# Side-chain replacements in a nanobody against a Rothia Lrp/AsnC regulator

The target, an Lrp/AsnC family transcriptional regulator from Rothia (possibly one domain of it): MPHLTSAENQLLTALRKNARATVSSLATQLGVTRATITHMMSRLESRGIILGYTVRVSDEEINKSMRAVAMLEVDNHATRYAVQQLRLMPEVEEIHTTNGVWDLVAHIRCSSLSDFDAVLQKIAAVKGISNSQTSILLTQVGP

The starting nanobody: EVQLVESGGGLVQAGGSLRLSCVASGITIRNDLLAWYRQPPGNERDWVATIFLDRAEYADSVKGRFTVSRDNAKNTLYLQMNSLEPEDTATYYCWDPSRLIWGQGTLVTVSS

The predicted pose of the binder on its target:
Amino acid sequence: MPHLTSAENQLLTALRKNARATVSSLATQLGVTRATITHMMSRLESRGIILGYTVRVSDEEINKSMRAVAMLEVDNHATRYAVQQLRLMPEVEEIHTTNGVWDLVAHIRCSSLSDFDAVLQKIAAVKGISNSQTSILLTQVGP
Amino acid sequence: EVQLVESGGGLVQAGGSLRLSCVASGITIRNDLLAWYRQPPGNERDWVATIFLDRAEYADSVKGRFTVSRDNAKNTLYLQMNSLEPEDTATYYCWDPSRLIWGQGTLVTVSS
Repeated sequence: MPHLTSAENQLLTALRKNARATVSSLATQLGVTRATITHMMSRLESRGIILGYTVRVSDEEINKSMRAVAMLEVDNHATRYAVQQLRLMPEVEEIHTTNGVWDLVAHIRCSSLSDFDAVLQKIAAVKGISNSQTSILLTQVGP
Repeated sequence: EVQLVESGGGLVQAGGSLRLSCVASGITIRNDLLAWYRQPPGNERDWVATIFLDRAEYADSVKGRFTVSRDNAKNTLYLQMNSLEPEDTATYYCWDPSRLIWGQGTLVTVSS
């Protein structure tokens, strides 16, 4: 991240490890005052460097949903249209452009096998999508 | 080249049974999500069954009569169809939604 001080990077690293770290513990860890930590956090938030805070929740405990990653090949000049159509699908959580033989990576979440098959058929029907390979995420093997 | 090839269709009397096969080549279908669809004459394709790992889901019209299964060693998806009815008459297709691949279909005709 260009334009971040060493202290700002250290604060971000500490928050990535524990977003619930107290201002006091951060101040001790970084060797600064609590006021300095509070000001740094506020500034990183106002600059849009810290976009927000969230929780990770186990799929087995909350949703029992299926997640998948779809690699999509898109015809020349069709990427904008394809992305627009994919964003209309609530099952599609994220879309990235990528390099190589695939043009888009889409993250999909569904609650049943038939819903998952249905969303993949909707993706296949999008004009300009010429090829796909989707991998269902099975067991989480690490945090 | 990746292909799905169905076989096992034919003419059968109402109340009879058939087992359809879908052999995959160019890919290994171990642990894949795979499905059966059917297209009755003059109609659109209808979902029949989907299998993923050891889970299977069925259309209401075939529950209790049809069973989807997979033999990973033979790289083959099966559809066991029992208690066949004239309404089951259709071309049956194997579908790999992960790769967007349809088979060519196999015709099942159920006579009364």

The site has a helical part, including target Leu113, Ser114, Phe116, Asp117, Leu120, Gln121 and Ala124, and a strand part, including target Ser132, Thr134 and Ile136. Numbering runs sequentially along each chain and follows no antibody scheme.

All structures and effects here are predictions, with no experiment behind them. Each mutant is built on, and compared with, the best design so far, called the incumbent.

## The CDR loops across helix and strand

In the presence of R55S+L100F, predicted binding appears enhanced. In CDR3, Leu100 reaches only target Ala124 and Ser132, whereas Phe100 also meets Leu72, Leu120, Ile123 and Asn131. In CDR2, Ser55 gives up most of the arginine's contact with target Leu113, and binder Thr50 gains a hydrogen bond to target Asp117. Filling a largely hydrophobic pocket with a ring is the likely benefit, though the replacements come together. This mutant becomes the incumbent.

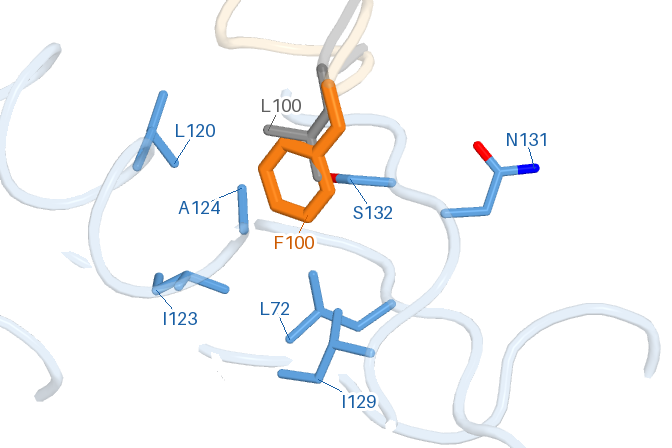
L100F among target Leu72, Leu120, Ile123 and Ala124, with the old side chain gray, the new one orange and target residues blue. Dashes in these pictures mark polar contacts in a single prediction; the discussion ignores those that don't recur across predictions.

As a result of L33R+S55G+S98W, expected affinity decreases sharply, and the nanobody cannot be placed reliably. In the incumbent, Leu33 rests on target Phe116 and Ile136, Ser55 grazes target Leu113, and Ser98 hydrogen-bonds to the target strand. A charge on a hydrophobic patch or a bulky ring beside the strand could each be responsible.

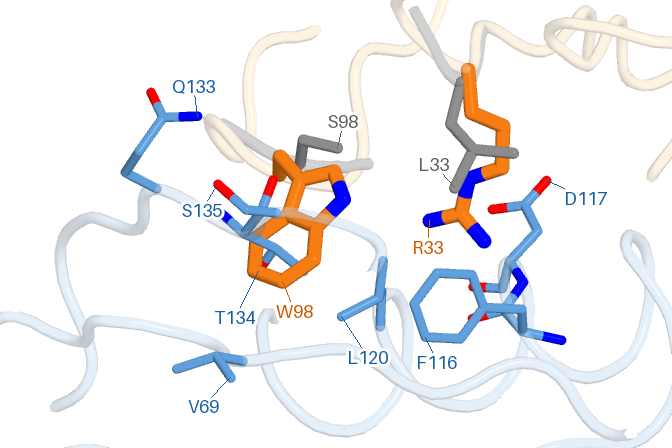
S98W and L33R laid onto the earlier design's pose, near target Phe116, Asp117 and Thr134.

Swapping in L33I is predicted to leave the nanobody about as good a binder. Isoleucine touches target Phe116 and Ile136 just as leucine does, so this patch seems to accept either branching pattern. With nothing gained, Leu33 stays.

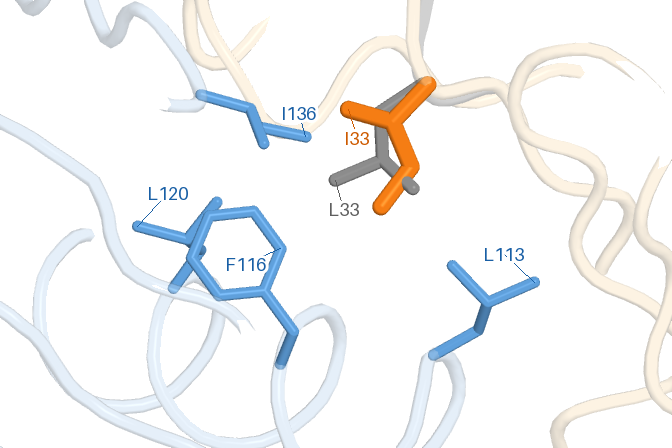
L33I beside target Leu113, Phe116 and Ile136.

Here F52G lowers modelled binding. Binder Phe52 covers target Met66, Leu113, Ile136 and Leu138, while glycine hardly reaches even Leu113. The bond from binder Thr50 to target Asp117 also disappears. The cost probably comes from uncovering that nonpolar surface, and Phe52 is kept.

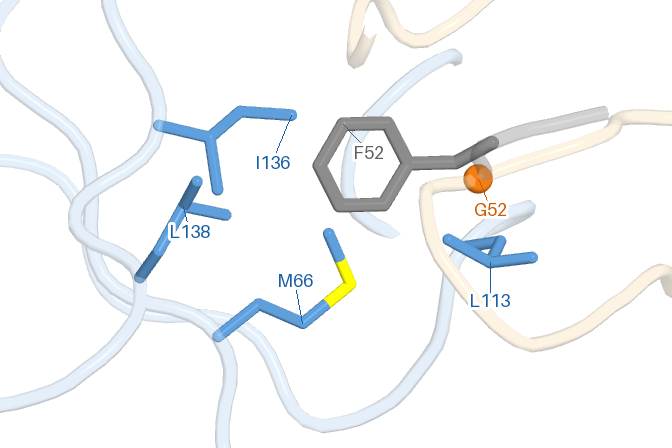
F52G with target Met66, Leu113, Ile136 and Leu138.

The predicted interaction between the target and the F52L+E57R+S98G mutant suffers badly. Leu52 keeps target Leu113 and Ile136 but loses Met66 and Leu138. Arg57 lacks the glutamate's hydrogen bonds to target Ser114 and the backbone of Leu113, and binder Thr50 lets go of target Asp117. Gly98 preserves main-chain bonding to the strand but has no side chain to lay against target Thr134. The blame cannot be divided among these losses, and the incumbent stands.

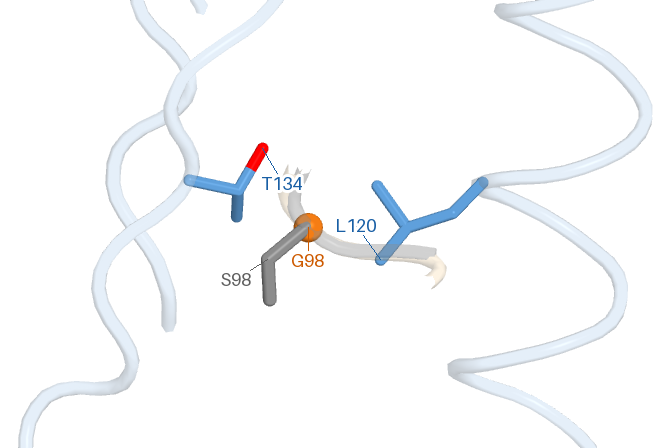
S98G next to target Leu120 and Thr134.

Owing to S55M+S98L+R99K, the modelled complex strengthens. Leu98 keeps the main-chain bonds to target Ser132 and Thr134, trading the serine's side-chain hydrogen bond for contact with target Ile136. Met55 settles against target Leu113, while Lys99, like the arginine, only brushes the strand. Binder Pro97 gains contact with target Asp117, although Thr50 loses its bond to that residue and binder Glu57 leaves target Ser112. Added hydrophobic contact plausibly outweighs the losses. All three replacements carry forward.

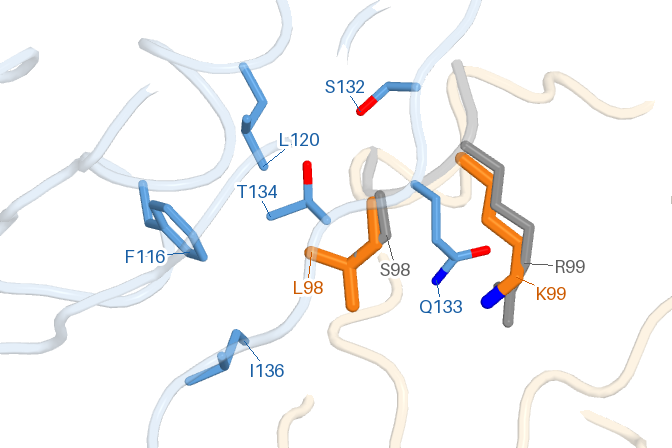
S98L and R99K along target Ser132, Gln133, Thr134 and Ile136.

## Around target Asp117

In the presence of L33V+I51W+W95S, computed binding appears greatly diminished, with no dependable bound structure. The incumbent's Trp95 hydrogen-bonds to target Asp117 and leans on Gln121, and serine is probably too short for that job. Valine also shortens binder position 33, and tryptophan at 51, where isoleucine has no steady target contact, might disturb the nanobody's own fold. None is retained.

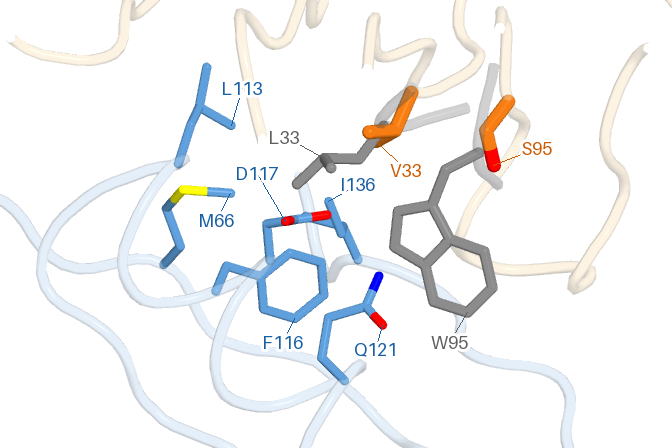
L33V and W95S with target Phe116, Asp117, Gln121 and Ile136.

As a result of T50R, predicted affinity increases. Thr50 by now touches only target Leu113, whereas Arg50 lies along Leu113 and Ser114 and forms a salt bridge with Asp117. A long, positively charged side chain seems well matched to this acidic spot on the helix. Elsewhere, binder Phe100 picks up target Ile129, binder Leu33 loses target Phe116, and binder Tyr37 loses its packing against target Asp117 and Gln121 while still hydrogen-bonding to them. Arg50 joins the incumbent.

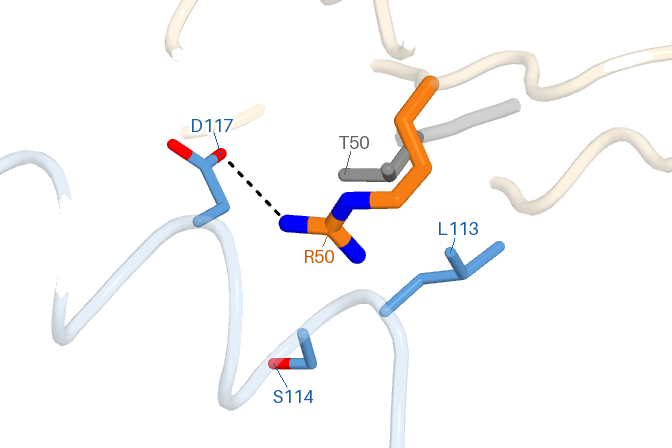
T50R beside target Leu113, Ser114 and Asp117.

## CDR3 and the pocket between helix and strand

Swapping in F100W is expected to leave the nanobody a much weaker binder. Tryptophan retains most of the phenylalanine's neighbours but loses target Leu120, and binder Leu98 loses its main-chain bond to target Ser132. The larger ring may sit poorly and shift CDR3 along the strand, although the contact changes look modest for so large a drop. Phe100 stays.

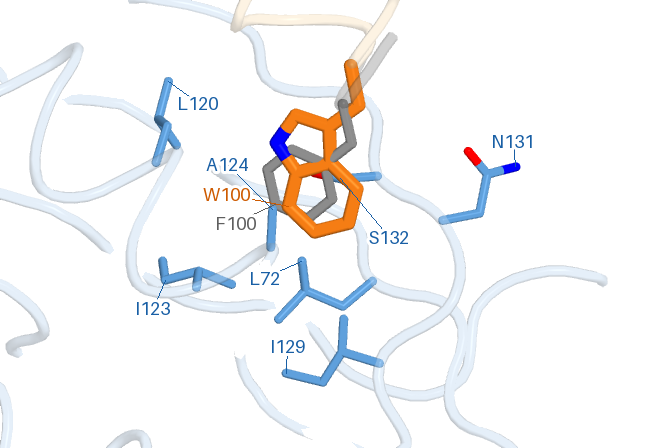
F100W among target Leu72, Leu120, Ile123, Ile129 and Ser132.

Here L33P+P97I+L98I lowers predicted binding steeply, and no trustworthy complex emerges. In the incumbent, Leu33 contacts target Leu113 and Ile136, Pro97 sits on target Leu120, and Leu98 pairs with the strand. Adding one proline, removing another and introducing beta-branching could all alter loop shape, but there are no new contacts to check that against. The mutant is dropped.

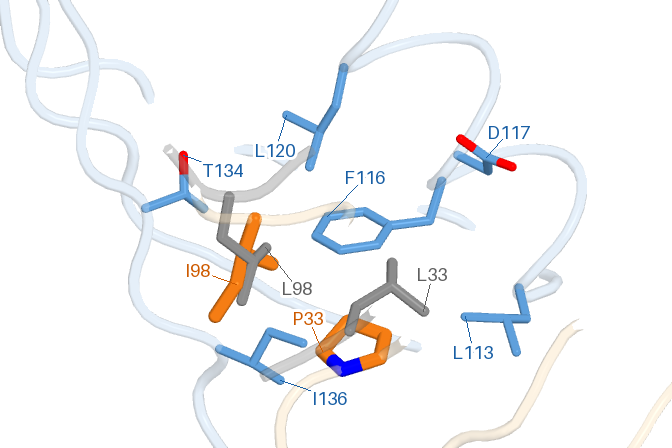
L98I and L33P near target Leu113, Phe116, Thr134 and Ile136.

The computed interaction between the target and the P97H mutant suffers severely, again without a reliable placement. This time binder position 97 is changed alone. Proline's compact ring rests on target Leu120 and restrains the backbone just before the strand pairing, and a larger, polar histidine presumably fails at one or both roles. Pro97 remains.

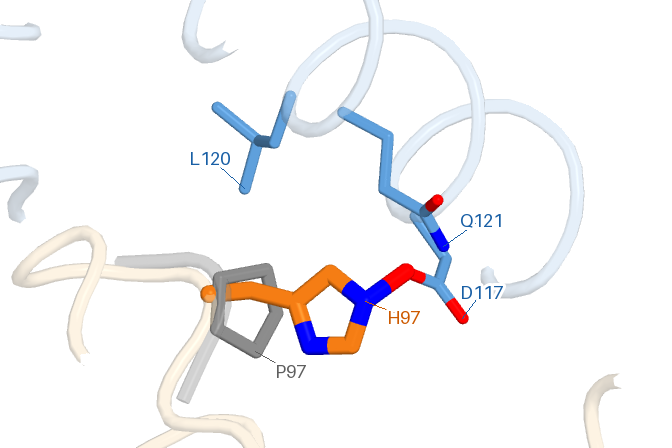
P97H facing target Asp117, Leu120 and Gln121.

Owing to R50T+F100L, the predicted complex weakens greatly. Both replacements restore starting residues. Thr50 gives up the salt bridge to target Asp117, Leu100 retreats to target Ala124 and Ser132, and binder Leu98 loses its bond to Ser132. Binder Leu33, Tyr37 and Trp47 recover contacts on the helix, apparently too little to compensate. The incumbent is unchanged.

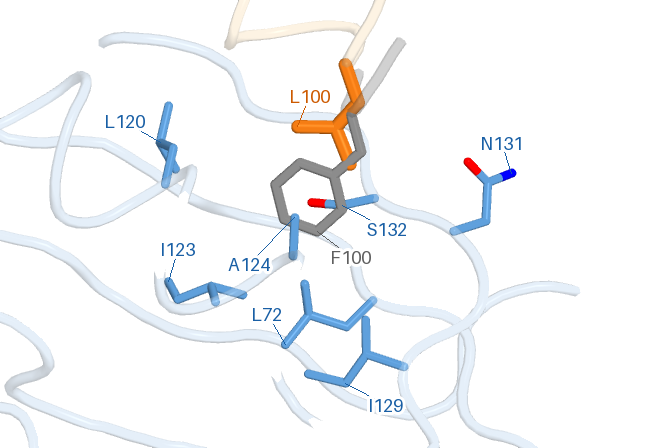
F100L with target Leu72, Leu120, Ile123, Ala124 and Ser132.

In the presence of L53A+L98F+F100W, modelled binding appears much diminished. Ala53 loses the leucine's contact with target Leu138. Phe98 adds target Phe116 and Leu120 but forfeits the bond to Ser132, and Trp100 no longer reaches target Leu72, Leu120 or Ile123. Since F100W is damaging alone, this rejected mutant says little about its other replacements.

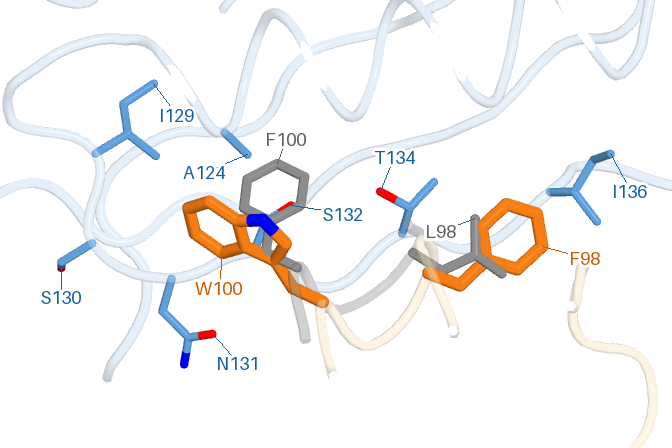
F100W and L98F along target Ala124, Ile129, Ser132, Thr134 and Ile136.

## The helix face and the strand edge

As a result of R50W, computed affinity decreases. Tryptophan covers target Leu113 and Ser114 as arginine does, and binder Leu98 gains target Phe116, but the salt bridge to target Asp117 is gone. This suggests that arginine's charge matters beyond its bulk, and Arg50 is kept.

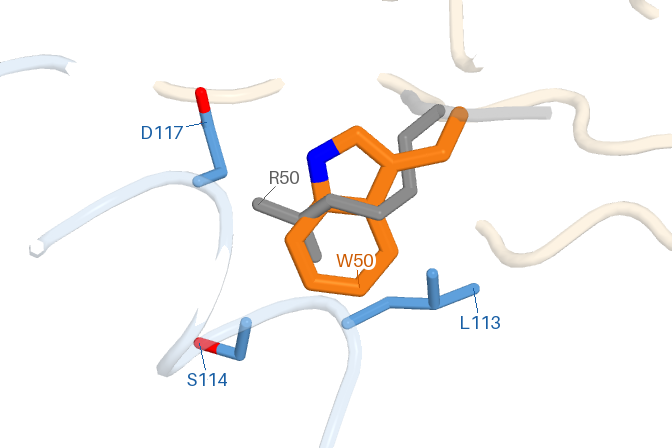
R50W against target Leu113, Ser114 and Asp117.

Swapping in P97W+F100Y is predicted to give a far weaker binder, whose position on the target is uncertain. The incumbent's Pro97 and Phe100 both touch target Leu120. Tryptophan may crowd the helix, and tyrosine would bring a hydroxyl into mostly nonpolar surroundings. Neither effect is isolated, and neither replacement is adopted.

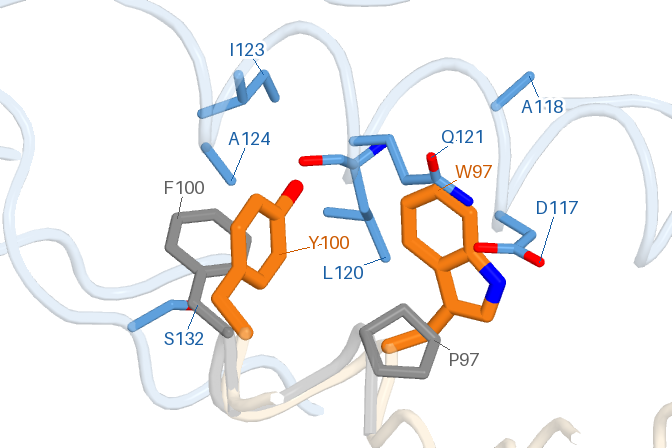
F100Y and P97W laid onto the earlier design's pose, near target Asp117, Leu120, Ile123 and Ala124.

Here K99R keeps expected binding roughly steady. Lysine skims target Asn131, Ser132 and Gln133, while arginine makes a hydrogen bond to Gln133. Such a bond may earn little because it competes with water. The incumbent keeps Lys99.

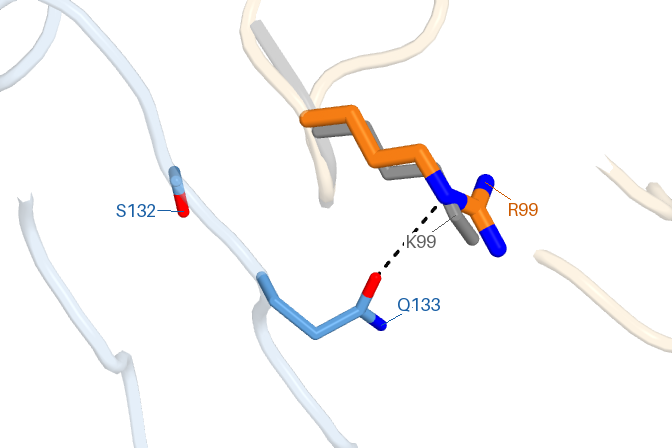
K99R beside target Ser132 and Gln133.

The modelled interaction between the target and the A35L+F52L+F100Y mutant suffers heavily. Tyr100 retains only target Ala124, which fits a pocket that disfavors the hydroxyl. Leu52 loses target Leu138. Leu35 presses on target Asp117, which alanine only grazes, perhaps explaining why binder Arg50 loses its salt bridge. Binder Glu57 also leaves target Leu113, and Leu98 loses its bond to target Ser132. New contacts from binder Leu33 and Leu98 to target Phe116 do not rescue the mutant, and it is discarded.

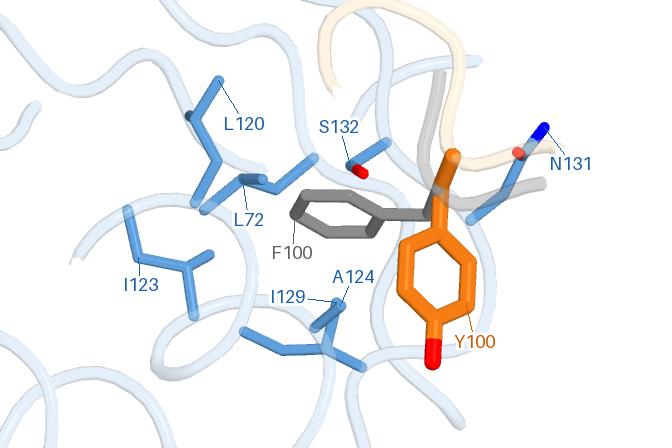
F100Y with target Leu72, Leu120, Ile123, Ala124 and Ile129.

## The interface as a whole

The best design overall carries T50R+R55S+S98L+R99K+L100F with Ser55 further replaced by methionine. It has a confidently modelled interface and is predicted to bind far better than the start.

Its sequence: EVQLVESGGGLVQAGGSLRLSCVASGITIRNDLLAWYRQPPGNERDWVARIFLDMAEYADSVKGRFTVSRDNAKNTLYLQMNSLEPEDTATYYCWDPLKFIWGQGTLVTVSS

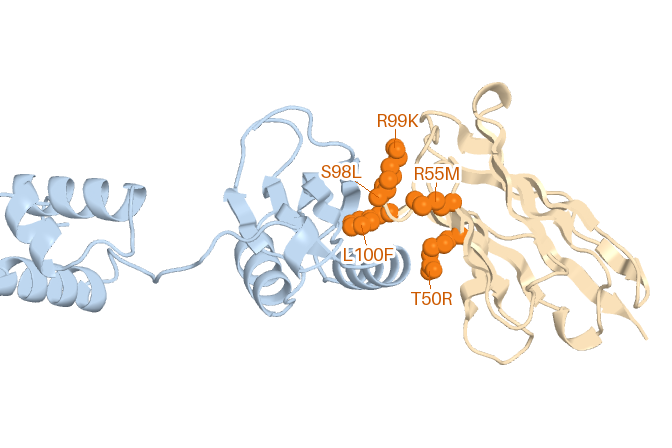
The whole final complex, with the target pale blue, the binder pale orange and side chains that differ from the start as orange spheres.

The predictions favor phenylalanine at binder position 100, in the pocket lined by target Leu72, Leu120, Ile123 and Ile129, and arginine at 50, pairing with target Asp117 alongside hydrogen bonds from binder Tyr37 and Trp95. They also favor a CDR3 backbone bonded to target Ser132 and Thr134, with proline at 97 and, on evidence from combined replacements only, leucine at 98. The nonpolar surface around target Leu113, Ile136 and Leu138 suits phenylalanine at binder position 52 and leucine or isoleucine at 33. Position 99 takes lysine or arginine about equally.

The clearest things to avoid are tryptophan at 100 or 50, histidine at 97 and glycine at 52, each predicted to weaken binding on its own. Leucine or tyrosine at 100 also looks unfavorable, though neither is tested alone. Bigger side chains are no general remedy here: the favored ones fit the pocket or match the charge while leaving the strand pairing intact.